Interviewer: We start with a nanobody against a phosphoglycolate phosphatase from Alphaproteobacteria.

The target sequence is: MPTTFPTPKLVIFDCDGVLVDSEVASNEVLVANLTRYGLQLTLAECMELFVGGTMKGVMAKARDMEADLPADWVADVYQEIYTRLKQGVPLVDGIPGLLAMLDTRGIPVCVASNGSEEKMRITLGPSGLWQRFHPNAIFSAHTLGVAKPEPGLFLAAASHFDVQARDCLVIEDSATGARAASRAGMRCLGYAPEGTGAKLLEQGAEVFGAMHQVPGLIGLSDAGA

The starting nanobody is: QVQLQESGGGLVQPGGSLRLSCAASGFTISDNSMYWVRQAPEKGLEWVSVIIKNDGATYYADSVKGRFTVSRDNAKNTLYLQMNSLKPEDAAQYYCAKYKVVGEDVELDVRGQGTQVTVSS

Co-folded model of the target and the binder:
């Protein structure tokens, strides 16, 4: 059932899982890495256990599950992940069309991520989206010293564009990001293409399954309806 | 060595005011986004306010908006939280914090002992 709200004055995208489909590639690296340290997981098990957490949290849990991880493992596994991501990851289905529609309607867009600017350059670069967003529409927790689930990253993005929180739309795929949007007083569309999005609903997001649905959810459509 | 020391807590009646201080050493407060968070008994940490390093913009949890003001004094390297119109639900241990980077992850770094705010009628 579509819910219509006033058209947003700013759309804030999460990066991983929303603009780029980076999670599968990253978790494939993690599975292979953990296997070398004595913990064998399927990709599905790894994603179920670890997606949405910090790598320090992954290290702690993997050690509880008997992985023999060295002290500098967090830095090393991130290097492996970055090497894989540099080979390229696809855009999320429907993102080019959505960005083009927002641009046609003159609605500014930006990216807000707990990841570093370097990670976003790596994942967004091959598609040309890095050049579209950098330098004025990229908001990184690393750069700003604020992070999801706290609202400061989204509030800083809104402030940069001189837009009130109530006029922003956040598109997220994580409970952490949805919580940040709720705390910021922003409407959140929760992207859940493969499930019910229960964790997103718990945080106040409106769940949807395909990016092509977004114009209808925000009162925009081709040809006036 | 990064250190944060909270002070200024105490017992106050509902409707009263307190000013919390957070003295920082080992880093420059104005180069960091700085948070106030609080923890009531049997609860997790609750975000209260933030002052952003870039433009000094301030943001507040809905539960404290209009009643609390975060500020900083760069000469004293000190963060403040002015708390007005205090309510019993504001009673908590209050901490200041900044984020730290661990690998690619960013974590809230609570280092001090905190300062207790008690509100009783």
């Amino acid at each position: 059932m579509p819910t219509t709200f006033p058209t947003p004055k700013l759309v804030i995208f999460d990066c991983d899982g929303v603009l780029v489909d980076s999670e599968v590639a990253s978790n494939e690296v993690l599975v292979a890495n953990l296997t070398r340290y004595g913990l064998q997981l399927t990709l599905a098990e790894c994603m179920e256990l670890f997606v949405g957490g910090t790598m320090k949290g992954v290290m702690a849990k993997a050690r509880d599950m008997e992985a023999d991880l060295p002290a500098d493992w967090v830095a090393d596994v991130y290097q492996e992940i970055y090497t894989r991501l540099k080979q390229g990851v696809p855009l999320v289905d429907g993102i080019p069309g959505l960005l083009a529609m927002l641009d046609t309607r003159g609605i500014p867009v930006c990216v807000a991520s707990n990841g570093s600017e370097e990670k976003m350059r790596i994942t967004l670069g091959p598609s040309g989206l890095w050049q579209r967003f950098h330098p004025n529409a990229i908001f990184s927790a690393h750069t700003l010293g604020v992070a999801k689930p706290e609202p400061g990253l989204f509030l800083a993005a809104a402030s940069h564009f001189d837009v009130q929180a109530r006029d922003c739309l956040v598109i997220e795929d994580s409970a952490t990001g949805a919580r940040a949007a709720s705390r910021a007083g922003m409407r959140c569309l929760g992207y859940a293409p493969e499930g019910t999005g229960a964790k997103l609903l718990e945080q106040g997001a409106e769940v949807f399954g395909a990016m092509h649905q977004v114009p209808g959810l925000i009162g925009l459509s081709d040809a006036g309806a | 060595q990064v250190q944060l020391q909270e002070s200024g807590g105490g017992l106050v009646q509902p409707g009263g005011s307190l000013r919390l201080s957070c003295a920082a050493s080992g880093f420059t407060i104005s180069d960091n986004s700085m948070y106030w968070v609080r923890q009531a008994p049997e609860k997790g940490l609750e975000w209260v306010s933030v002052i952003i390093k870039n433009d000094g913009a301030t943001y507040y949890a809905d539960s404290v908006k209009g009643r609390f003001t975060v500020s900083r004094d760069n000469a004293k390297n000190t963060l403040y939280l002015q708390m007005n119109s205090l309510k019993p639900e504001d009673a908590a241990q209050y901490y200041c914090a900044k984020y730290k980077v661990v690998g690619e992850d960013v974590e809230l770094d609570v280092r001090g002992q905190g300062t207790q705010v008690t509100v009783s009628s």

How does it sit?

Designer: All the structures and outcomes here are computational predictions about the interface, not measurements. Numbering runs sequentially along each chain, with no antibody scheme.

The nanobody's S33, Y35, W47, K53, Y59, Y99 and V106 cover the target's stretch from A141 to L155. In its CDR3 loop, E104 and D105 reach toward target M55, Y78 and Y82, while K100 lies near the similarly charged target K56.

Interviewer: Binder D105 contacts target T54, M55 and Y78, hydrogen bonding to Y78 and the M55 backbone. Should I prioritize D105H when choosing which binders to make?

Designer: No, predicted binding falls sharply, and the mutant has no reliable placement. Aspartate probably suits the backbone at the start of the M55 helix, where a bulky, mostly neutral ring would be a poor substitute.

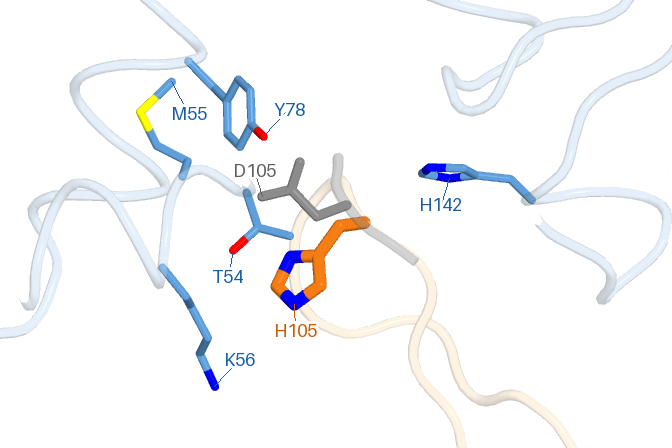
D105H is shown with the old side chain in gray, the new one in orange, and target T54, M55 and Y78 in blue. Dashes in these pictures mark polar contacts in a single prediction; some don't hold up in repeat predictions, and the text doesn't count them.

Interviewer: Binder Y99, also in CDR3, rests against target G145, V146 and A147. Does Y99F strengthen the hold?

Designer: No, modelled binding gets weaker, and the pose becomes uncertain. Only the hydroxyl is removed, which suggests a polar role for it, though the parent's packing contacts don't explain the loss.

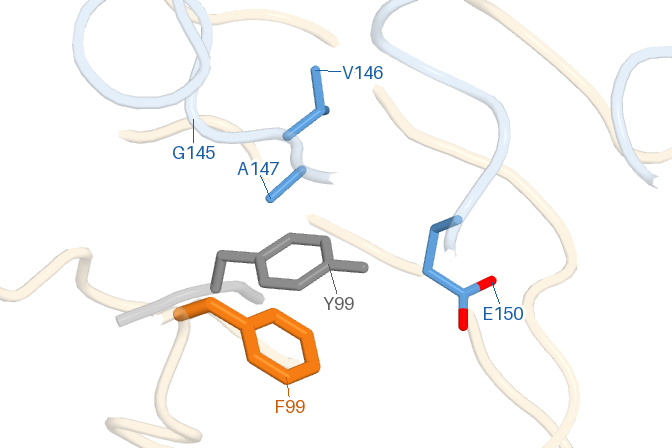
Y99F is shown beside target G145, V146, A147 and E150.

Interviewer: In CDR2, binder K53 touches target L144 and hydrogen bonds to the T143 backbone. Binder V106 meets target A141, H142 and A147. Is the effect of K53G/V106I on affinity positive, negative, or null?

Designer: About null in the prediction, so the parent stays. I106 keeps the same neighbors, G53 makes no lasting contact, and binder E104 loses a hydrogen bond to target S116. The mutations could each be neutral or could offset one another.

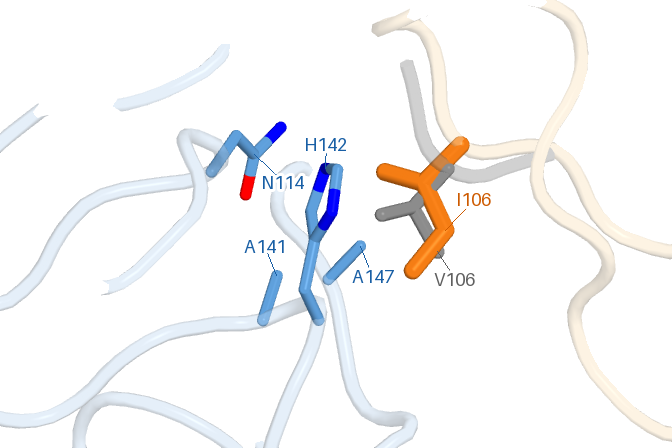
V106I is shown with target A141, H142 and A147.

Interviewer: K53W replaces that same lysine beside target T143 and L144. Should I prioritize it?

Designer: Yes, predicted binding rises, and this becomes the parent. W53 keeps the T143 backbone bond and the L144 contact, and binder I52 now meets target V146. The broad ring may cover the leucine better and settle CDR2 against the surface.

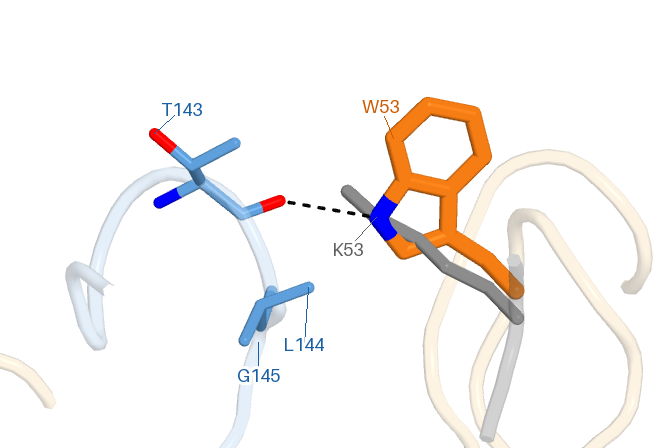
K53W is shown beside target T143, L144 and G145.

Interviewer: Binder N54 only grazes target L144. Binder E104 lies against target Y78, Y82 and H142, with hydrogen bonds to Y82, S116 and, through its own backbone, H142. Does N54Y/E104L strengthen binding?

Designer: No, it is expected to be far weaker, with no dependable pose. Leucine cannot make glutamate's side-chain hydrogen bonds, and tyrosine might crowd CDR2, but this mutant can't separate those effects.

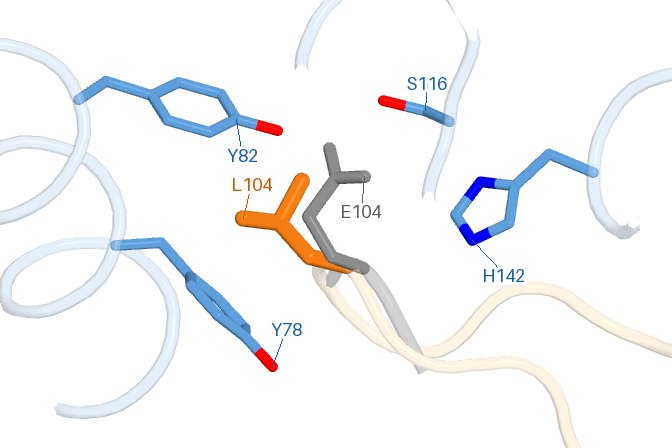
E104L is shown among target Y78, Y82, S116 and H142.

Interviewer: In the parent's CDR2, Y59 touches target G152 and L155 and hydrogen bonds to the A156 backbone. Is Y59R positive, negative, or null for affinity?

Designer: Strongly negative, as computed, and the binder can't be placed with confidence. This largely nonpolar patch probably suits an aromatic ring better than a flexible, charged chain.

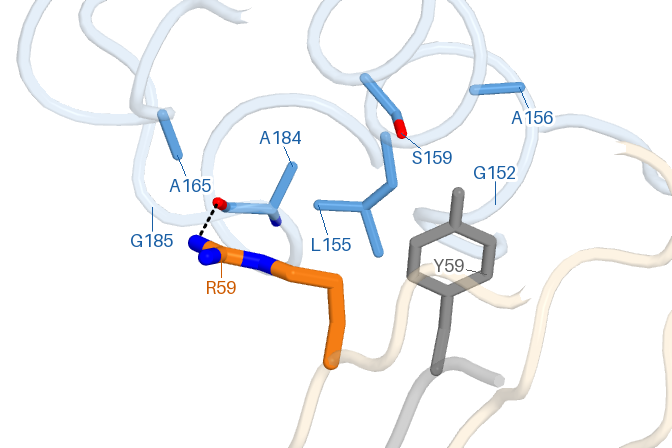
Y59R is shown near target G152, L155 and A156.

Interviewer: Take E104L alone, replacing the glutamate that bonds to target Y82 and S116. Is it a priority?

Designer: No, predicted binding falls. L104 retains only the contact with target Y78, and binder I52 leaves target V146. Losing the polar network is the likely cost. The drop is smaller than with N54Y/E104L, suggesting that N54Y adds harm in that pair.

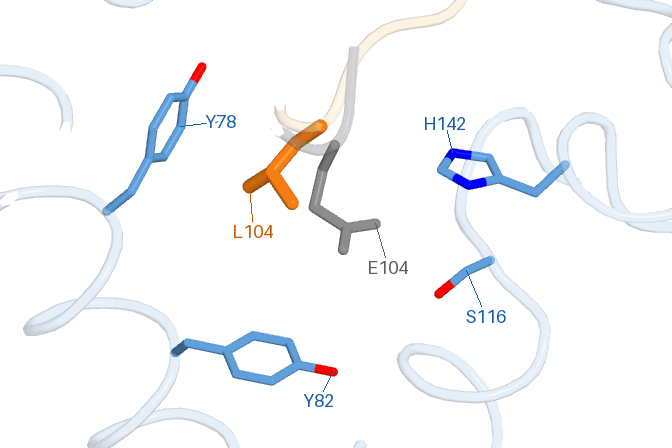
E104L is shown on its own with target Y78, Y82, S116 and H142.

Interviewer: D105K changes the aspartate bonded to target Y78 and the M55 backbone. Does it tighten the grip?

Designer: No, modelled binding gets much weaker, and no trustworthy pose emerges. Lysine cannot accept hydrogen bonds as aspartate does, and its positive charge may be unwelcome near target K56.

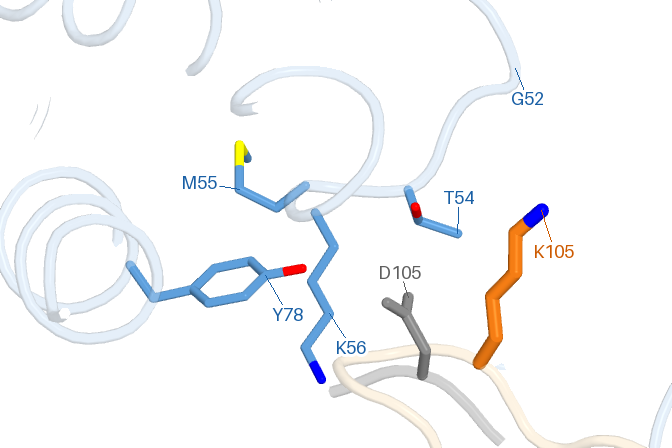
D105K is shown beside target T54, M55, K56 and Y78.

Interviewer: And D105Q, at the same spot against target T54, M55 and Y78: positive, negative, or null?

Designer: Negative for predicted affinity. Q105 still touches T54 and bonds to Y78, but loses M55, while binder E104 loses a bond to target S116. Glutamine's amide may replace part of the carboxylate's role, which would explain a milder loss than with histidine or lysine.

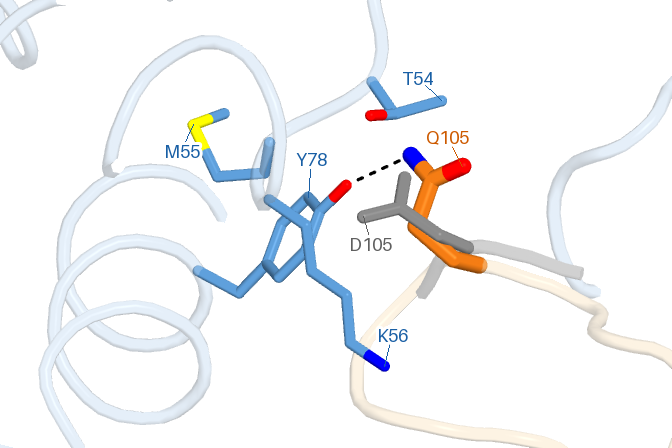
D105Q is shown with target T54, M55, K56 and Y78.

Interviewer: Binder G103, in CDR3, just brushes target V74, Y78 and H142. Should I prioritize G103Y?

Designer: Yes, computed binding rises, so it joins K53W in the parent. Y103 lies against target V74, A75 and Y78. Covering that helix face seems to outweigh two lost contacts, binder I52 with target V146 and the packing of binder E104 against target H142.

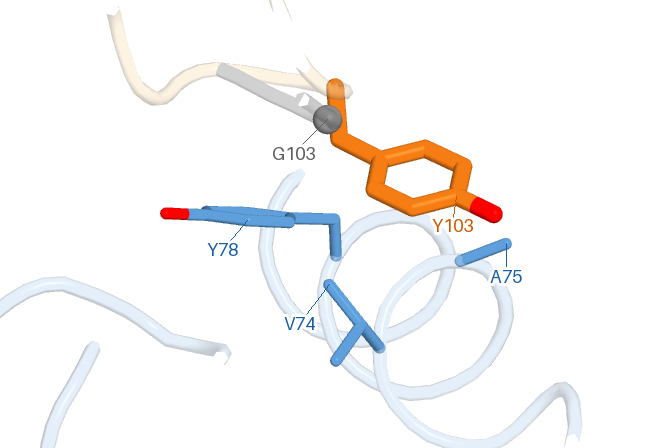
G103Y is shown beside target V74, A75 and Y78.

Interviewer: Binder W53 holds target T143 and L144, while binder E104 touches target Y78 and bonds to Y82, S116 and H142. Does W53L/E104F strengthen the hold?

Designer: No, predicted binding is far weaker, and the placement is unresolved. The pair removes both the favorable tryptophan and the glutamate's polar tip, so either or both could be responsible.

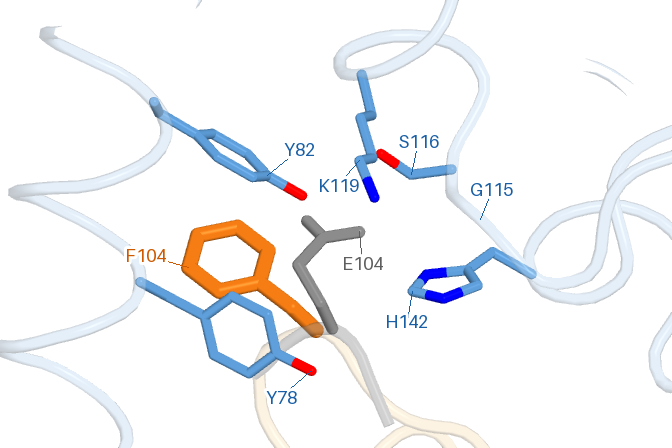
E104F is shown among target Y78, Y82, S116 and H142.

Interviewer: In the parent's CDR3, V101 touches target H142 and V106 touches target A147. What is the effect of V101I/V106L on affinity?

Designer: Positive, by prediction, and both mutations are carried forward. I101 stays on H142, while L106 meets A141 and H142 instead of A147. Slightly larger nonpolar side chains may fill the space around the histidine better, though neither can be credited alone.

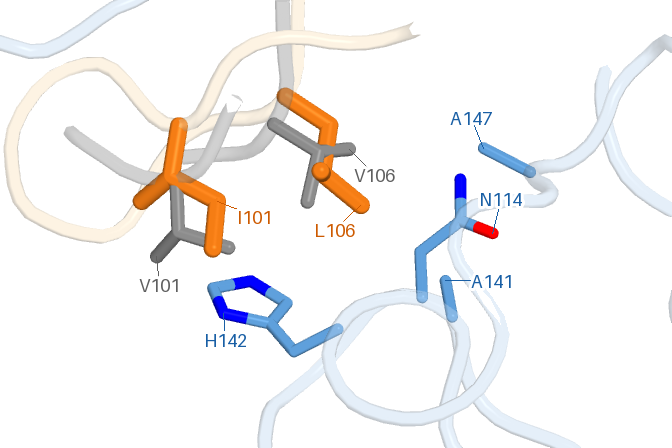
V101I/V106L is shown with target A141, H142 and A147.

Interviewer: Binder I101 now rests on target H142, and binder E104 contacts target Y78 and Y82, bonding to Y82 and H142. Should I prioritize I101E/E104W?

Designer: No, expected binding falls. E101 touches H142 and adds a hydrogen bond to it. W104 keeps both tyrosine contacts and its backbone bond to H142, but loses the Y82 bond. That loss would fit the E104L result, although a new charge at 101 could also cost something.

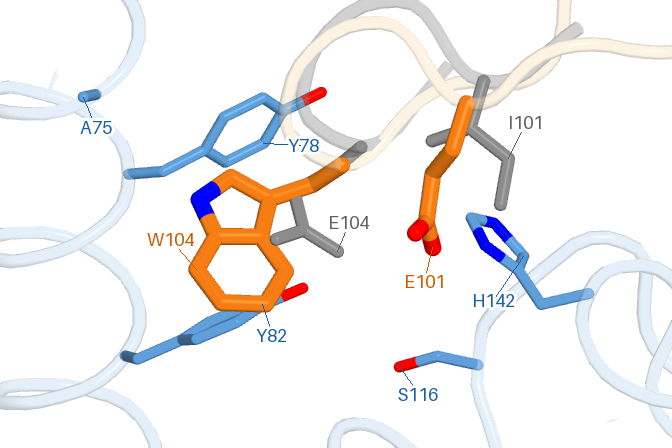
I101E/E104W is shown near target Y78, Y82 and H142.

Interviewer: In CDR1, binder S33 bonds to the backbone of target L144 and sits against G145. Does S33V strengthen binding?

Designer: No, modelled binding gets much weaker, with no convincing pose. Valine lacks the hydroxyl, and its branched shape probably fits badly so close to the target backbone.

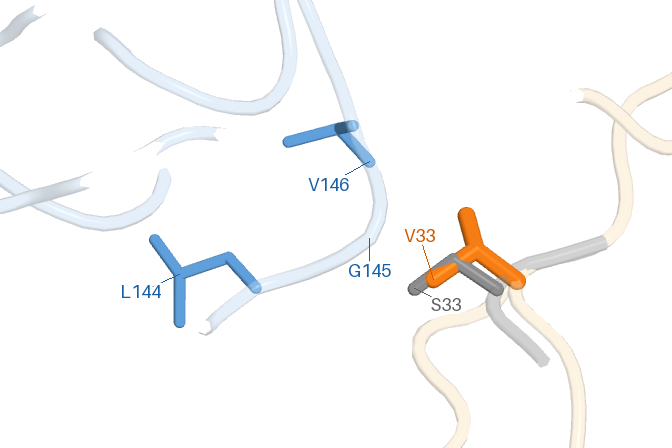
S33V is shown beside target L144, G145 and V146.

Interviewer: Which design comes out best overall?

Designer: K53W/V101I/G103Y/V106L, which has a confidently modelled interface and is predicted to bind far better than the start.

Its sequence is: QVQLQESGGGLVQPGGSLRLSCAASGFTISDNSMYWVRQAPEKGLEWVSVIIWNDGATYYADSVKGRFTVSRDNAKNTLYLQMNSLKPEDAAQYYCAKYKIVYEDLELDVRGQGTQVTVSS

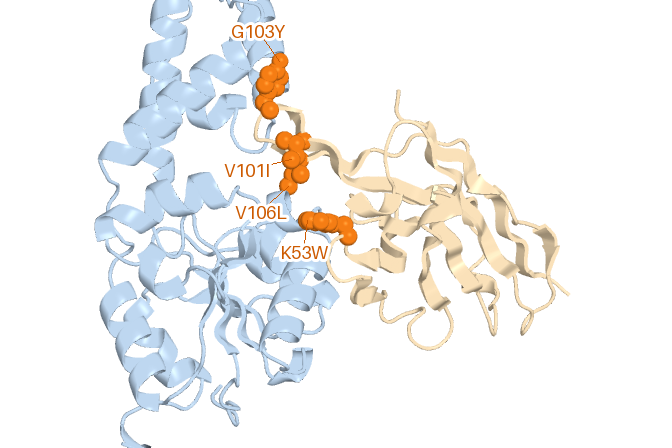
The final complex is shown with the target in pale blue, the binder in pale orange, and the K53W/V101I/G103Y/V106L side chains as orange spheres.

Interviewer: What does this target want from a binder?

Designer: The predictions favor polar anchors with fuller packing around them. The binder's anchors are a small serine at 33 for the target's L144 backbone, glutamate at 104 for target Y82, and aspartate at 105 for target Y78 and the M55 backbone. Tyrosine is preferred at binder 59, against target L155, and at binder 99, which in the final model hydrogen bonds to target E150. Binder Y35 and W47 also touch E150, but their preferences are untested.

Added bulk is favored as tryptophan at 53 over target L144, tyrosine at 103 on the helix bearing target Y78, and the binder's I101 and L106 together around target H142. The predictions argue against trading the anchors for hydrophobic or bulkier side chains, removing the hydroxyl at 99, or putting positive charge at 59 or 105.